The binder covered a patch of β-strands and adjoining loops on an L,D-transpeptidase catalytic domain-containing protein from Bifidobacteriaceae. This surface offered exposed backbone for hydrogen bonding, beside a cluster of aromatic and other nonpolar side chains.

Target sequence: MKKELSNSKNKRSKEEYSKKRTASNRLWKNPTGGAYPNISGIKAENIKVNVNLKKQRVYIIAEGKTVYSMIMSSGVNDSTPHGDYHINMRGKHFFNTNEGVGADYWVGFIGAQYLFHSVPTNYNFGDYIPSEGRKLGSPASHGCVRLSVPDAKWFYDHIPDGAKVHIG

Starting minibinder, 78 residues: MDRREVEEALRAIEEYLEEHEDDPDDAIIDLPPGMSLIYVDREGRLNLLRLDEDGRASRRYLKRLREAAREWLEAEPR

The predicted pose of the binder on its target:
């Protein structure tokens, strides 16, 4: 009985750990705000991005209304710069040779240094690092804003160049 | 960070800016695959981002990258 209780306890702990890993893996692989809005036809000056560091959310604002909310991870130790910026660069994939990690669907708001992007990758496009993806929802980067893979793609595809970004 | 990598990145940026010299500074320019971008982090270290897929940037930001690379190369002995 004592051995069976100990084995049962160990099995429950492994099942709880496995369920947490599965849930956190599903978060970074999926849209985090439900169905994506249609913002085609809205002029770039009327689309804004609001990053709420306390809530770890990115809000997409179209014509003054929040139309989508994304779960995100900002930089640890308050390293994501507060302020007002504009989208100024983007690309499908990069690899940072100094840090030894890459990312997909990157969209810059302070040159190439501070970006929205997917969960980190290894060298190649699409080669996501699951342990990094499982951190989504809490501060985890060196200042960039990490998004789930589909949210990063949607952001990359639909948020216009020059769009205003507020971070606070 | 290898000085030669920075020199190659700088040359690519300079060639691309010359190819687009008639564009206004706020124009968005498509970047070729394999182009490297550079930035200076909070610690003053130069970082190299290799692009293996399509990207685009404003001409103005490419000019800022060019100046940052030139400044870094002048501060580093050969």
């Amino acid at each position: 009985m004592k051995k069976e209780l100990s084995n049962s306890k160990n099995k429950r702990s492994k099942e709880e750990y496995s369920k947490k890993r599965t849930a956190s893996n599903r978060l970074w692989k999926n849209p985090t705000g439900g169905a994506y809005p249609n913002i085609s036809g809205i002029k770039a000056e009327n689309i804004k991005v609001n990053v709420n560091l306390k809530k770890q959310r990115v809000y997409i604002i179209a014509e003054g209304k929040t139309v989508y909310s994304m779960i995100m991870s900002s930089g640890v130790n308050d390293s994501t710069p507060h302020g007002d910026y504009h989208i100024n660069m983007r690309g499908k994939h990069f690899f940072n040779t100094n840090e030894g990690v890459g990312a997909d669907y990157w969209v810059g708001f302070i040159g190439a240094q501070y970006l929205f992007h997917s969960v980190p990758t290894n060298y190649n496009f699409g080669d996501y690092i699951p342990s990094e993806g499982r951190k989504l929802g809490s501060p985890a980067s060196h200042g960039c804003v990490r998004l789930s893979v589909p949210d990063a793609k949607w952001f990359y595809d639909h948020i216009p160049d020059g769009a205003k970004v507020h971070i606070g | 960070m290898d000085r030669r990598e920075v020199e190659e990145a700088l040359r690519a940026i300079e060639e691309y800016l010359e190819e687009h010299e008639d564009d206004p500074d706020d124009a968005i320019i498509d970047l070729p695959p394999g182009m490297s971008l550079i930035y200076v982090d909070r610690e003053g270290r130069l970082n190299l981002l290799r692009l293996d897929e399509d990207g685009r940037a404003s001409r103005r930001y490419l000019k800022r990258l060019r100046e940052a690379a030139r400044e870094w190369l002048e501060a580093e002995p050969r």

At the start, binder L48 and R50 in strand 3 paired with the backbone of target T97 and F95. Binder D54, R56 and S58 did the same with target K92, R90 and N88, while binder L37, L49 and L51 lay across target M89, F94, W106 and A112.

All structures and binding outcomes here came from computation rather than experiment. Each variant was compared with the template, meaning the best design up to that point.

## Variant 1: R42L and Y61F

The pair R42L and Y61F came out behind the starting design in the prediction. Binder R42, in a loop, had only grazed target S79, Q113 and Y114, whereas Y61 in helix 2 had hydrogen-bonded to target N88 and rested against G111. The variant could not be placed reliably on the target. Phenylalanine lacks tyrosine's hydroxyl and leucine lacks arginine's charge, but neither mutation was tested alone.

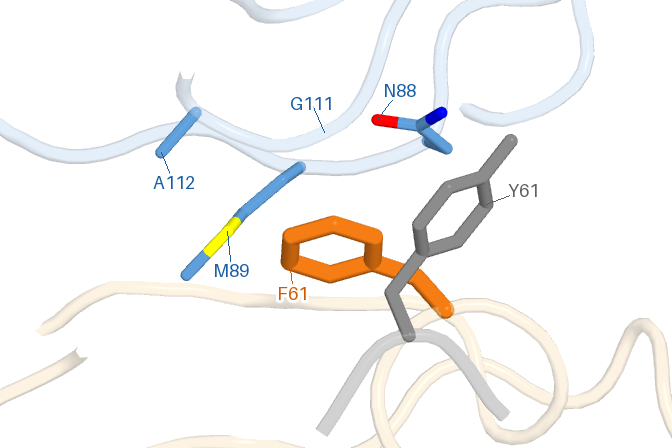
Y61F near target N88, M89, G111 and A112, with the old side chain gray, the new one orange and target residues blue. Dashes in these pictures mark polar contacts in a single prediction; the text counts only contacts that most of the models share.

## Variant 2: Y39F

Y39F finished level with the template, which was retained. This strand 2 residue lost its hydrogen bond to target N96, but its ring stayed against A112 and Q113. Meanwhile, binder L46 gained a backbone hydrogen bond to target N98, and binder L49 reached target A112. The hydroxyl therefore looked dispensable, or its loss was offset nearby.

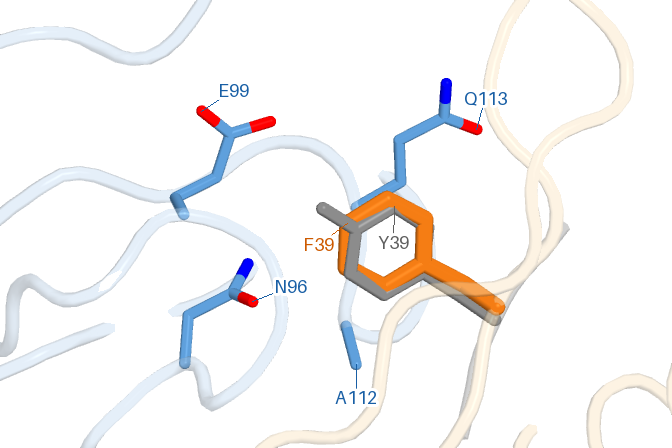
Y39F with target N96, E99, A112 and Q113.

## Variant 3: D54H and L65K

With D54H and L65K, the design fell far behind in the prediction. Binder D54 had made a backbone hydrogen bond to target K92 from the loop between strands 3 and 4, and L65 in helix 2 had lightly touched target M89. No dependable complex emerged. Removing an acid near a lysine, or putting a charge beside a methionine, could each have hurt.

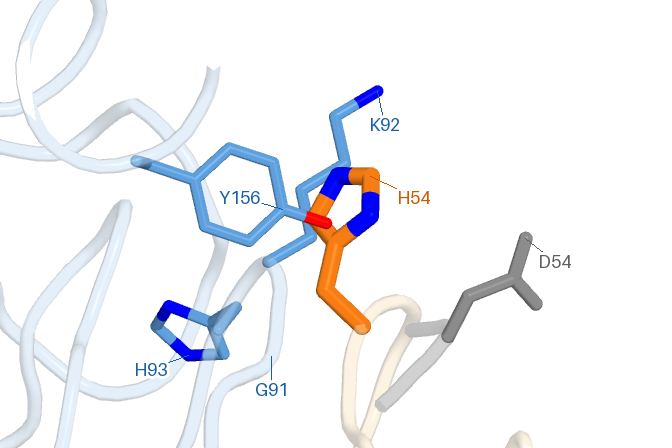
D54H laid onto the earlier design's pose, near target G91, K92, H93 and Y156.

## Variant 4: D54E and G55A

D54E and G55A together came out ahead and became the template. Binder E54 kept both the negative charge and the backbone bond to target K92. In strand 4, G55 had only skimmed target R90 and G91, but A55 met target W106. Binder R50 lost its packing against target T97. A methyl group can cover part of an aromatic ring and restrain a flexible backbone, although the longer acid may also have contributed.

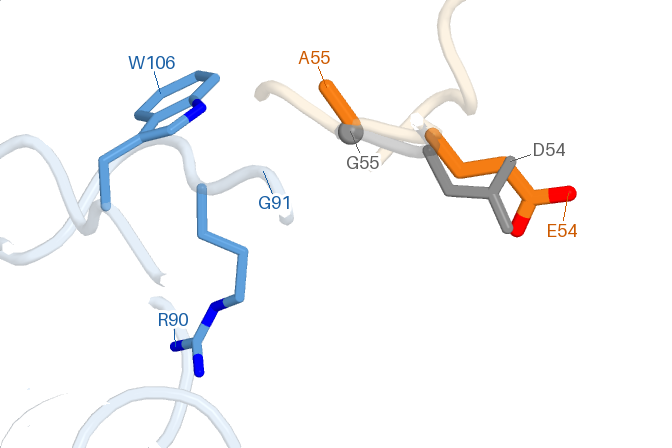
D54E and G55A with target R90, G91 and W106.

## Variant 5: S58P

The prediction put S58P ahead, and it was carried forward. Serine in strand 4 had shared a backbone hydrogen bond with target N88. Proline, which has no amide hydrogen to donate, instead pressed against target N88 and M89. Binder I28 lost contact with target D161, as did binder L37 with target M89. The ring's fit and rigidity presumably outweighed these losses.

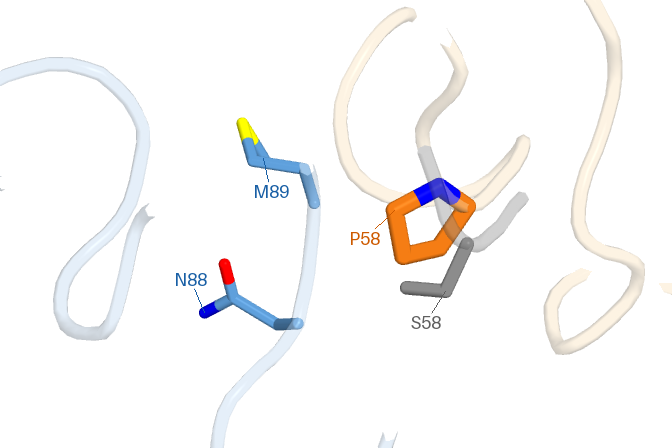
S58P beside target N88 and M89.

## Variant 6: N47D and R56V

Combining N47D with R56V left the design far behind. Binder N47 in strand 3 had hydrogen-bonded to target N96 and leaned on N98. Binder R56 in strand 4 had paired with and lain along target R90, despite their like charges, while forming a salt bridge to target D161. The new placement was uncertain, but valine cannot form that bridge and aspartate lacks asparagine's side-chain donor, so either mutation might have been costly.

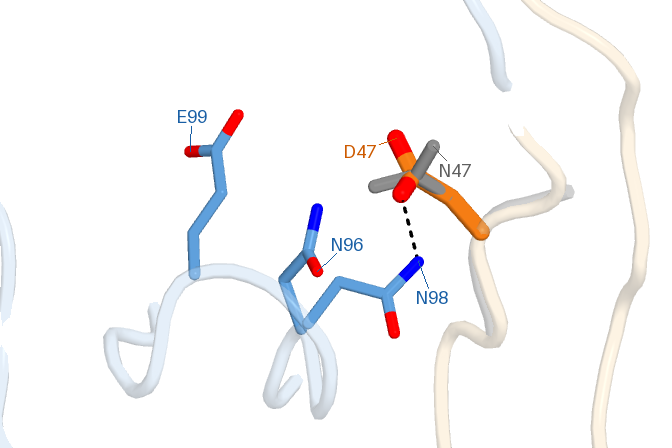
N47D with target N96, N98 and E99.

## Variant 7: D41G

D41G trailed the template in the prediction. This strand 2 position made only marginal contact with target Q113 before and after, so the interface did not explain the result. Glycine generally supports β-strands poorly and may have loosened the binder's own sheet.

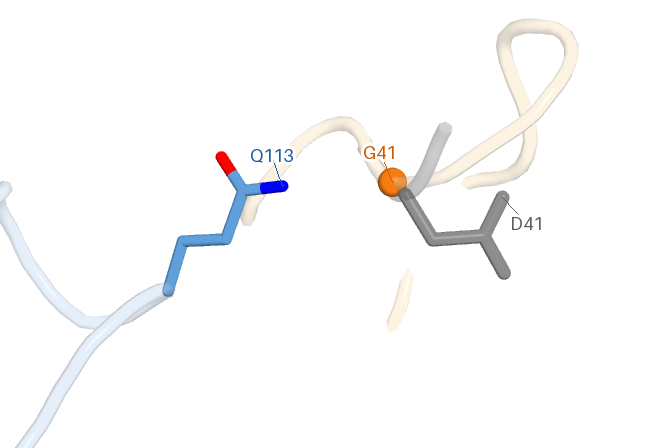
D41G near target Q113.

## Variant 8: V40D

V40D landed far behind. Binder V40, also in strand 2, had scarcely reached target Q113, yet the variant had no trustworthy binding arrangement. Valine's branched, nonpolar side chain suits a strand, while aspartate favors strands less and is costly to bury. Damage to the binder's fold was thus a plausible cause.

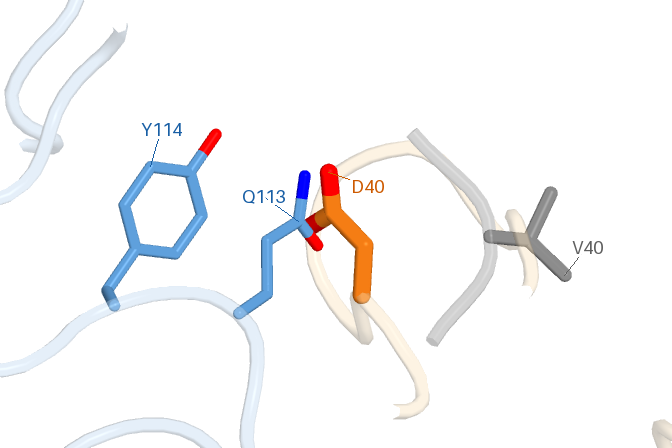
V40D laid onto the earlier design's pose, near target Q113 and Y114.

## Variant 9: R42A

R42A came out about even and was not adopted. The loop arginine's glancing contacts with target S79, Q113 and Y114 disappeared, and alanine made no lasting ones of its own. The long, positive side chain apparently added little at this edge of the site.

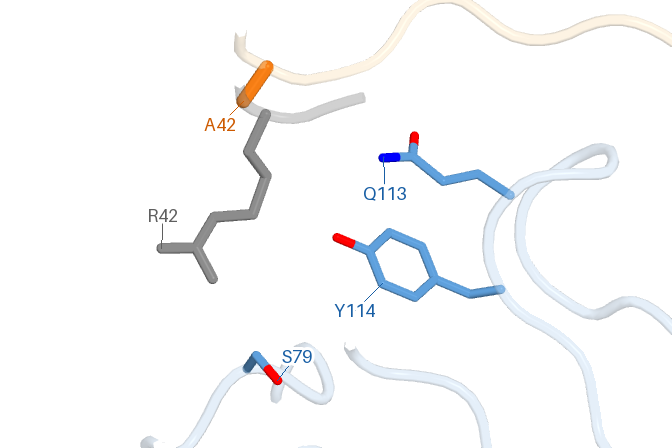
R42A with target S79, Q113 and Y114.

## Variant 10: E54L

The single mutation E54L dropped the design far behind in the prediction. The loop glutamate had lain against target K92 and hydrogen-bonded to target Y156. Leucine lost both interactions and kept only the backbone bond to K92. This suggested that the side chain mattered here: glutamate can run alongside a lysine and complement its charge, whereas leucine brings a branched hydrocarbon into polar surroundings.

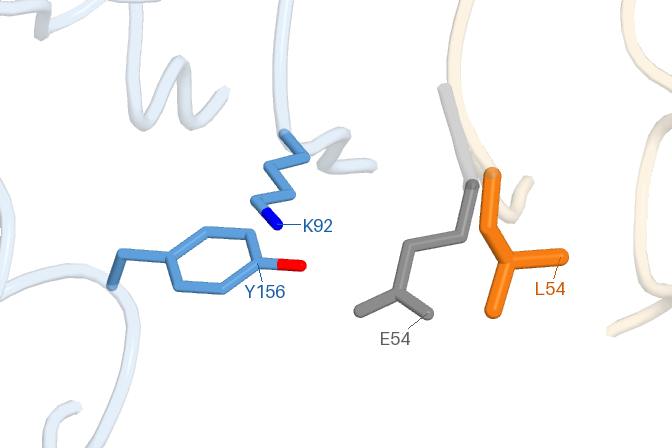
E54L with target K92 and Y156.

## Variant 11: L46Q and N47L

L46Q plus N47L finished a long way behind. In strand 3, binder L46 had made a backbone hydrogen bond to target N98, and binder N47 had bonded to target N96 while touching N98. The variant's position on the target was unresolved. Leucine cannot reproduce an amide's side-chain hydrogen bonds, and glutamine may have disturbed the binder's own packing, but the two effects could not be separated.

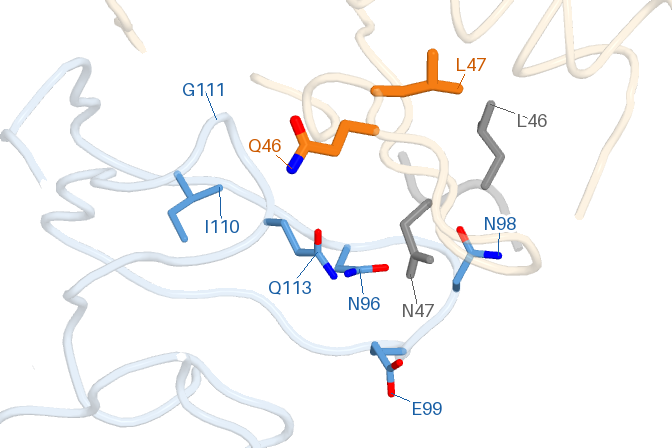
N47L and L46Q laid onto the earlier design's pose, with target N96, N98, E99, I110, G111 and Q113.

## Variant 12: I28H and L49Y

The prediction placed I28H with L49Y far behind the template. Binder I28 in strand 1 had no persistent target contact by then, while L49 in strand 3 sat among target F94, N96 and A112. No reliable complex was obtained. Tyrosine may have been too bulky for that space, though histidine could also have upset the fold.

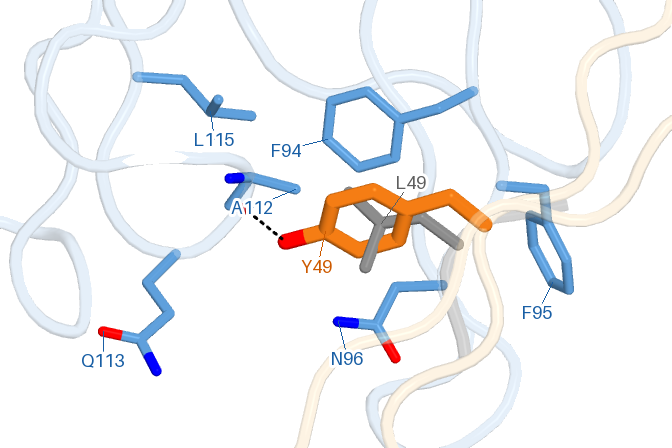
L49Y among target F94, F95, N96, A112, Q113 and L115.

## Variant 13: Y61G

Y61G roughly tied with the template, so tyrosine stayed. From helix 2, it had covered target M89, G111 and A112 and hydrogen-bonded to the A112 backbone. Glycine merely brushed M89, and binder E54 also lost its bond to target Y156. Neither the ring's extensive contacts nor that particular glutamate bond seemed essential to predicted binding.

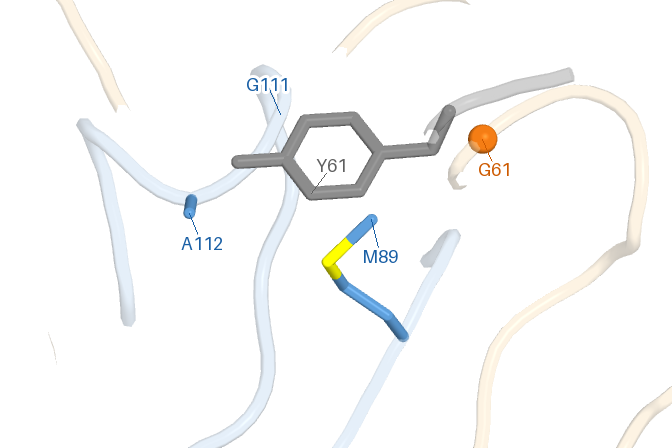
Y61G with target M89, G111 and A112.

## Variant 14: Y16V

Y16V moved ahead in the prediction and joined the template. Neither tyrosine nor valine at this helix 1 position made sustained contact with the target, so the contacts offered no explanation. An effect on the binder's internal packing was possible.

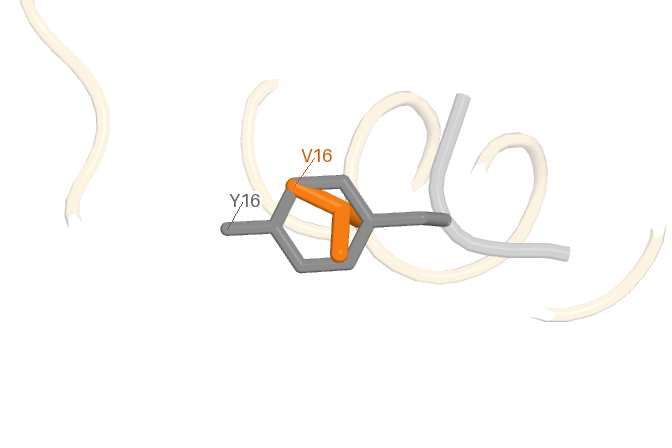
Y16V, with no target residue close enough to be drawn.

## Variant 15: R42E

R42E came out neither ahead nor behind, and arginine was kept. In this template, binder R42 hydrogen-bonded to target Y114, and glutamate did likewise. Since both removing and reversing the charge had been tolerated, this loop position appeared to have little charge preference.

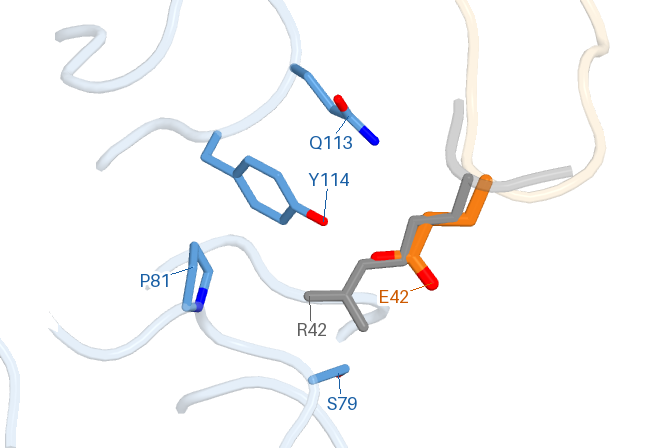
R42E with target S79, P81, Q113 and Y114.

## Variant 16: L49F and E54M

Together, L49F and E54M fell far behind. Binder L49 had nestled against target F94, N96 and A112, and binder E54 had both bonded to the backbone of target K92 and rested against it. The model gave no secure placement for the variant. Crowding by an aromatic ring and loss of the acid would each fit earlier results, although only position 54 had been changed on its own.

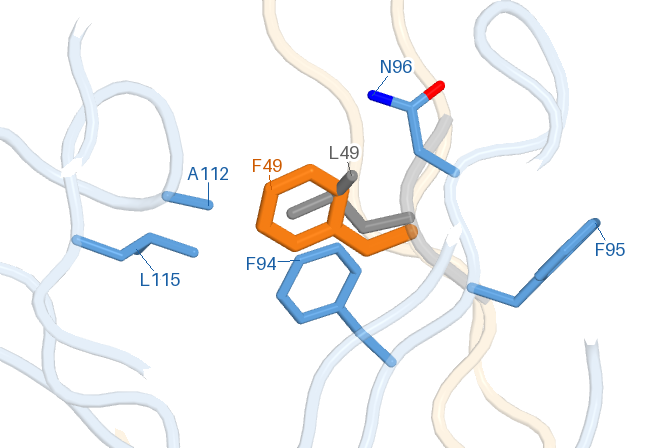
L49F among target F94, F95, N96, A112 and L115.

## Variant 17: A12R and L65M

A12R with L65M came out far ahead in the prediction, and both were kept. Binder L65 had lacked a stable target contact in this template, but M65 reached from helix 2 to target M89. Position 12 in helix 1 had no regular target partner before or after. Elsewhere, binder R50 gained a hydrogen bond to target Y123, and binder L51 lost contact with target F94. Methionine's longer, flexible chain may have fitted the nonpolar patch better, while arginine may have helped the helix or the overall charge. The gain could only be assigned to the pair.

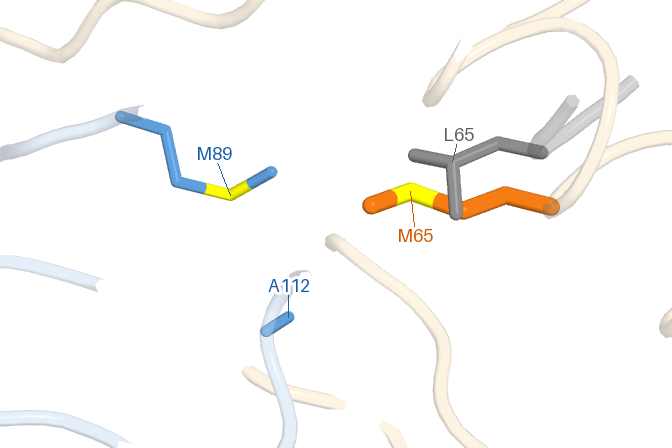
L65M near target M89 and A112.

## What the predictions favored

The best design was variant 17, carrying A12R, Y16V, D54E, G55A, S58P and L65M. It came out far ahead of the start, with a confidently predicted interface.

Final sequence: MDRREVEEALRRIEEVLEEHEDDPDDAIIDLPPGMSLIYVDREGRLNLLRLDEEARAPRRYLKRMREAAREWLEAEPR

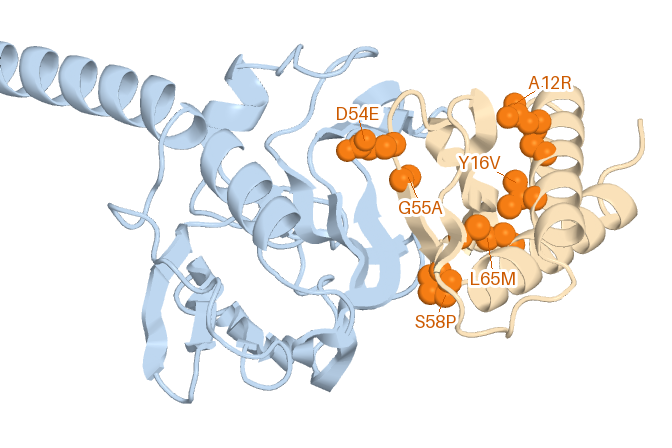
The whole final complex, with the target pale blue, the binder pale orange and side chains that differ from the start as orange spheres.

The predictions favored a binder that paired with the target's exposed backbone, joining binder L48, R50, E54 and R56 to target T97, F95, K92 and R90, respectively. Nonpolar side chains covered the adjoining surface. Binder L37, L51 and A55 met target W106, binder L49 met target F94 and A112, and binder A57, P58 and M65 gathered around target M89. Proline at 58 helped on its own, while alanine at 55 and methionine at 65 each arrived with a partner mutation.

Among polar residues, the clearest preference was for glutamate at binder position 54, beside target K92. The best design also retained an amide at 47 for target N96 and arginine at 56 for target D161, though these were changed only in pairs. The binder's Y39 hydroxyl, R42 charge and Y61 ring each appeared optional.

The predictions argued against leucine at binder position 54, and against aspartate at 40 or glycine at 41 in the supporting strand, even though those two positions hardly met the target. On the weaker evidence of paired mutations, they also discouraged other nonacidic residues at 54, aromatic rings at 49 and lysine at 65.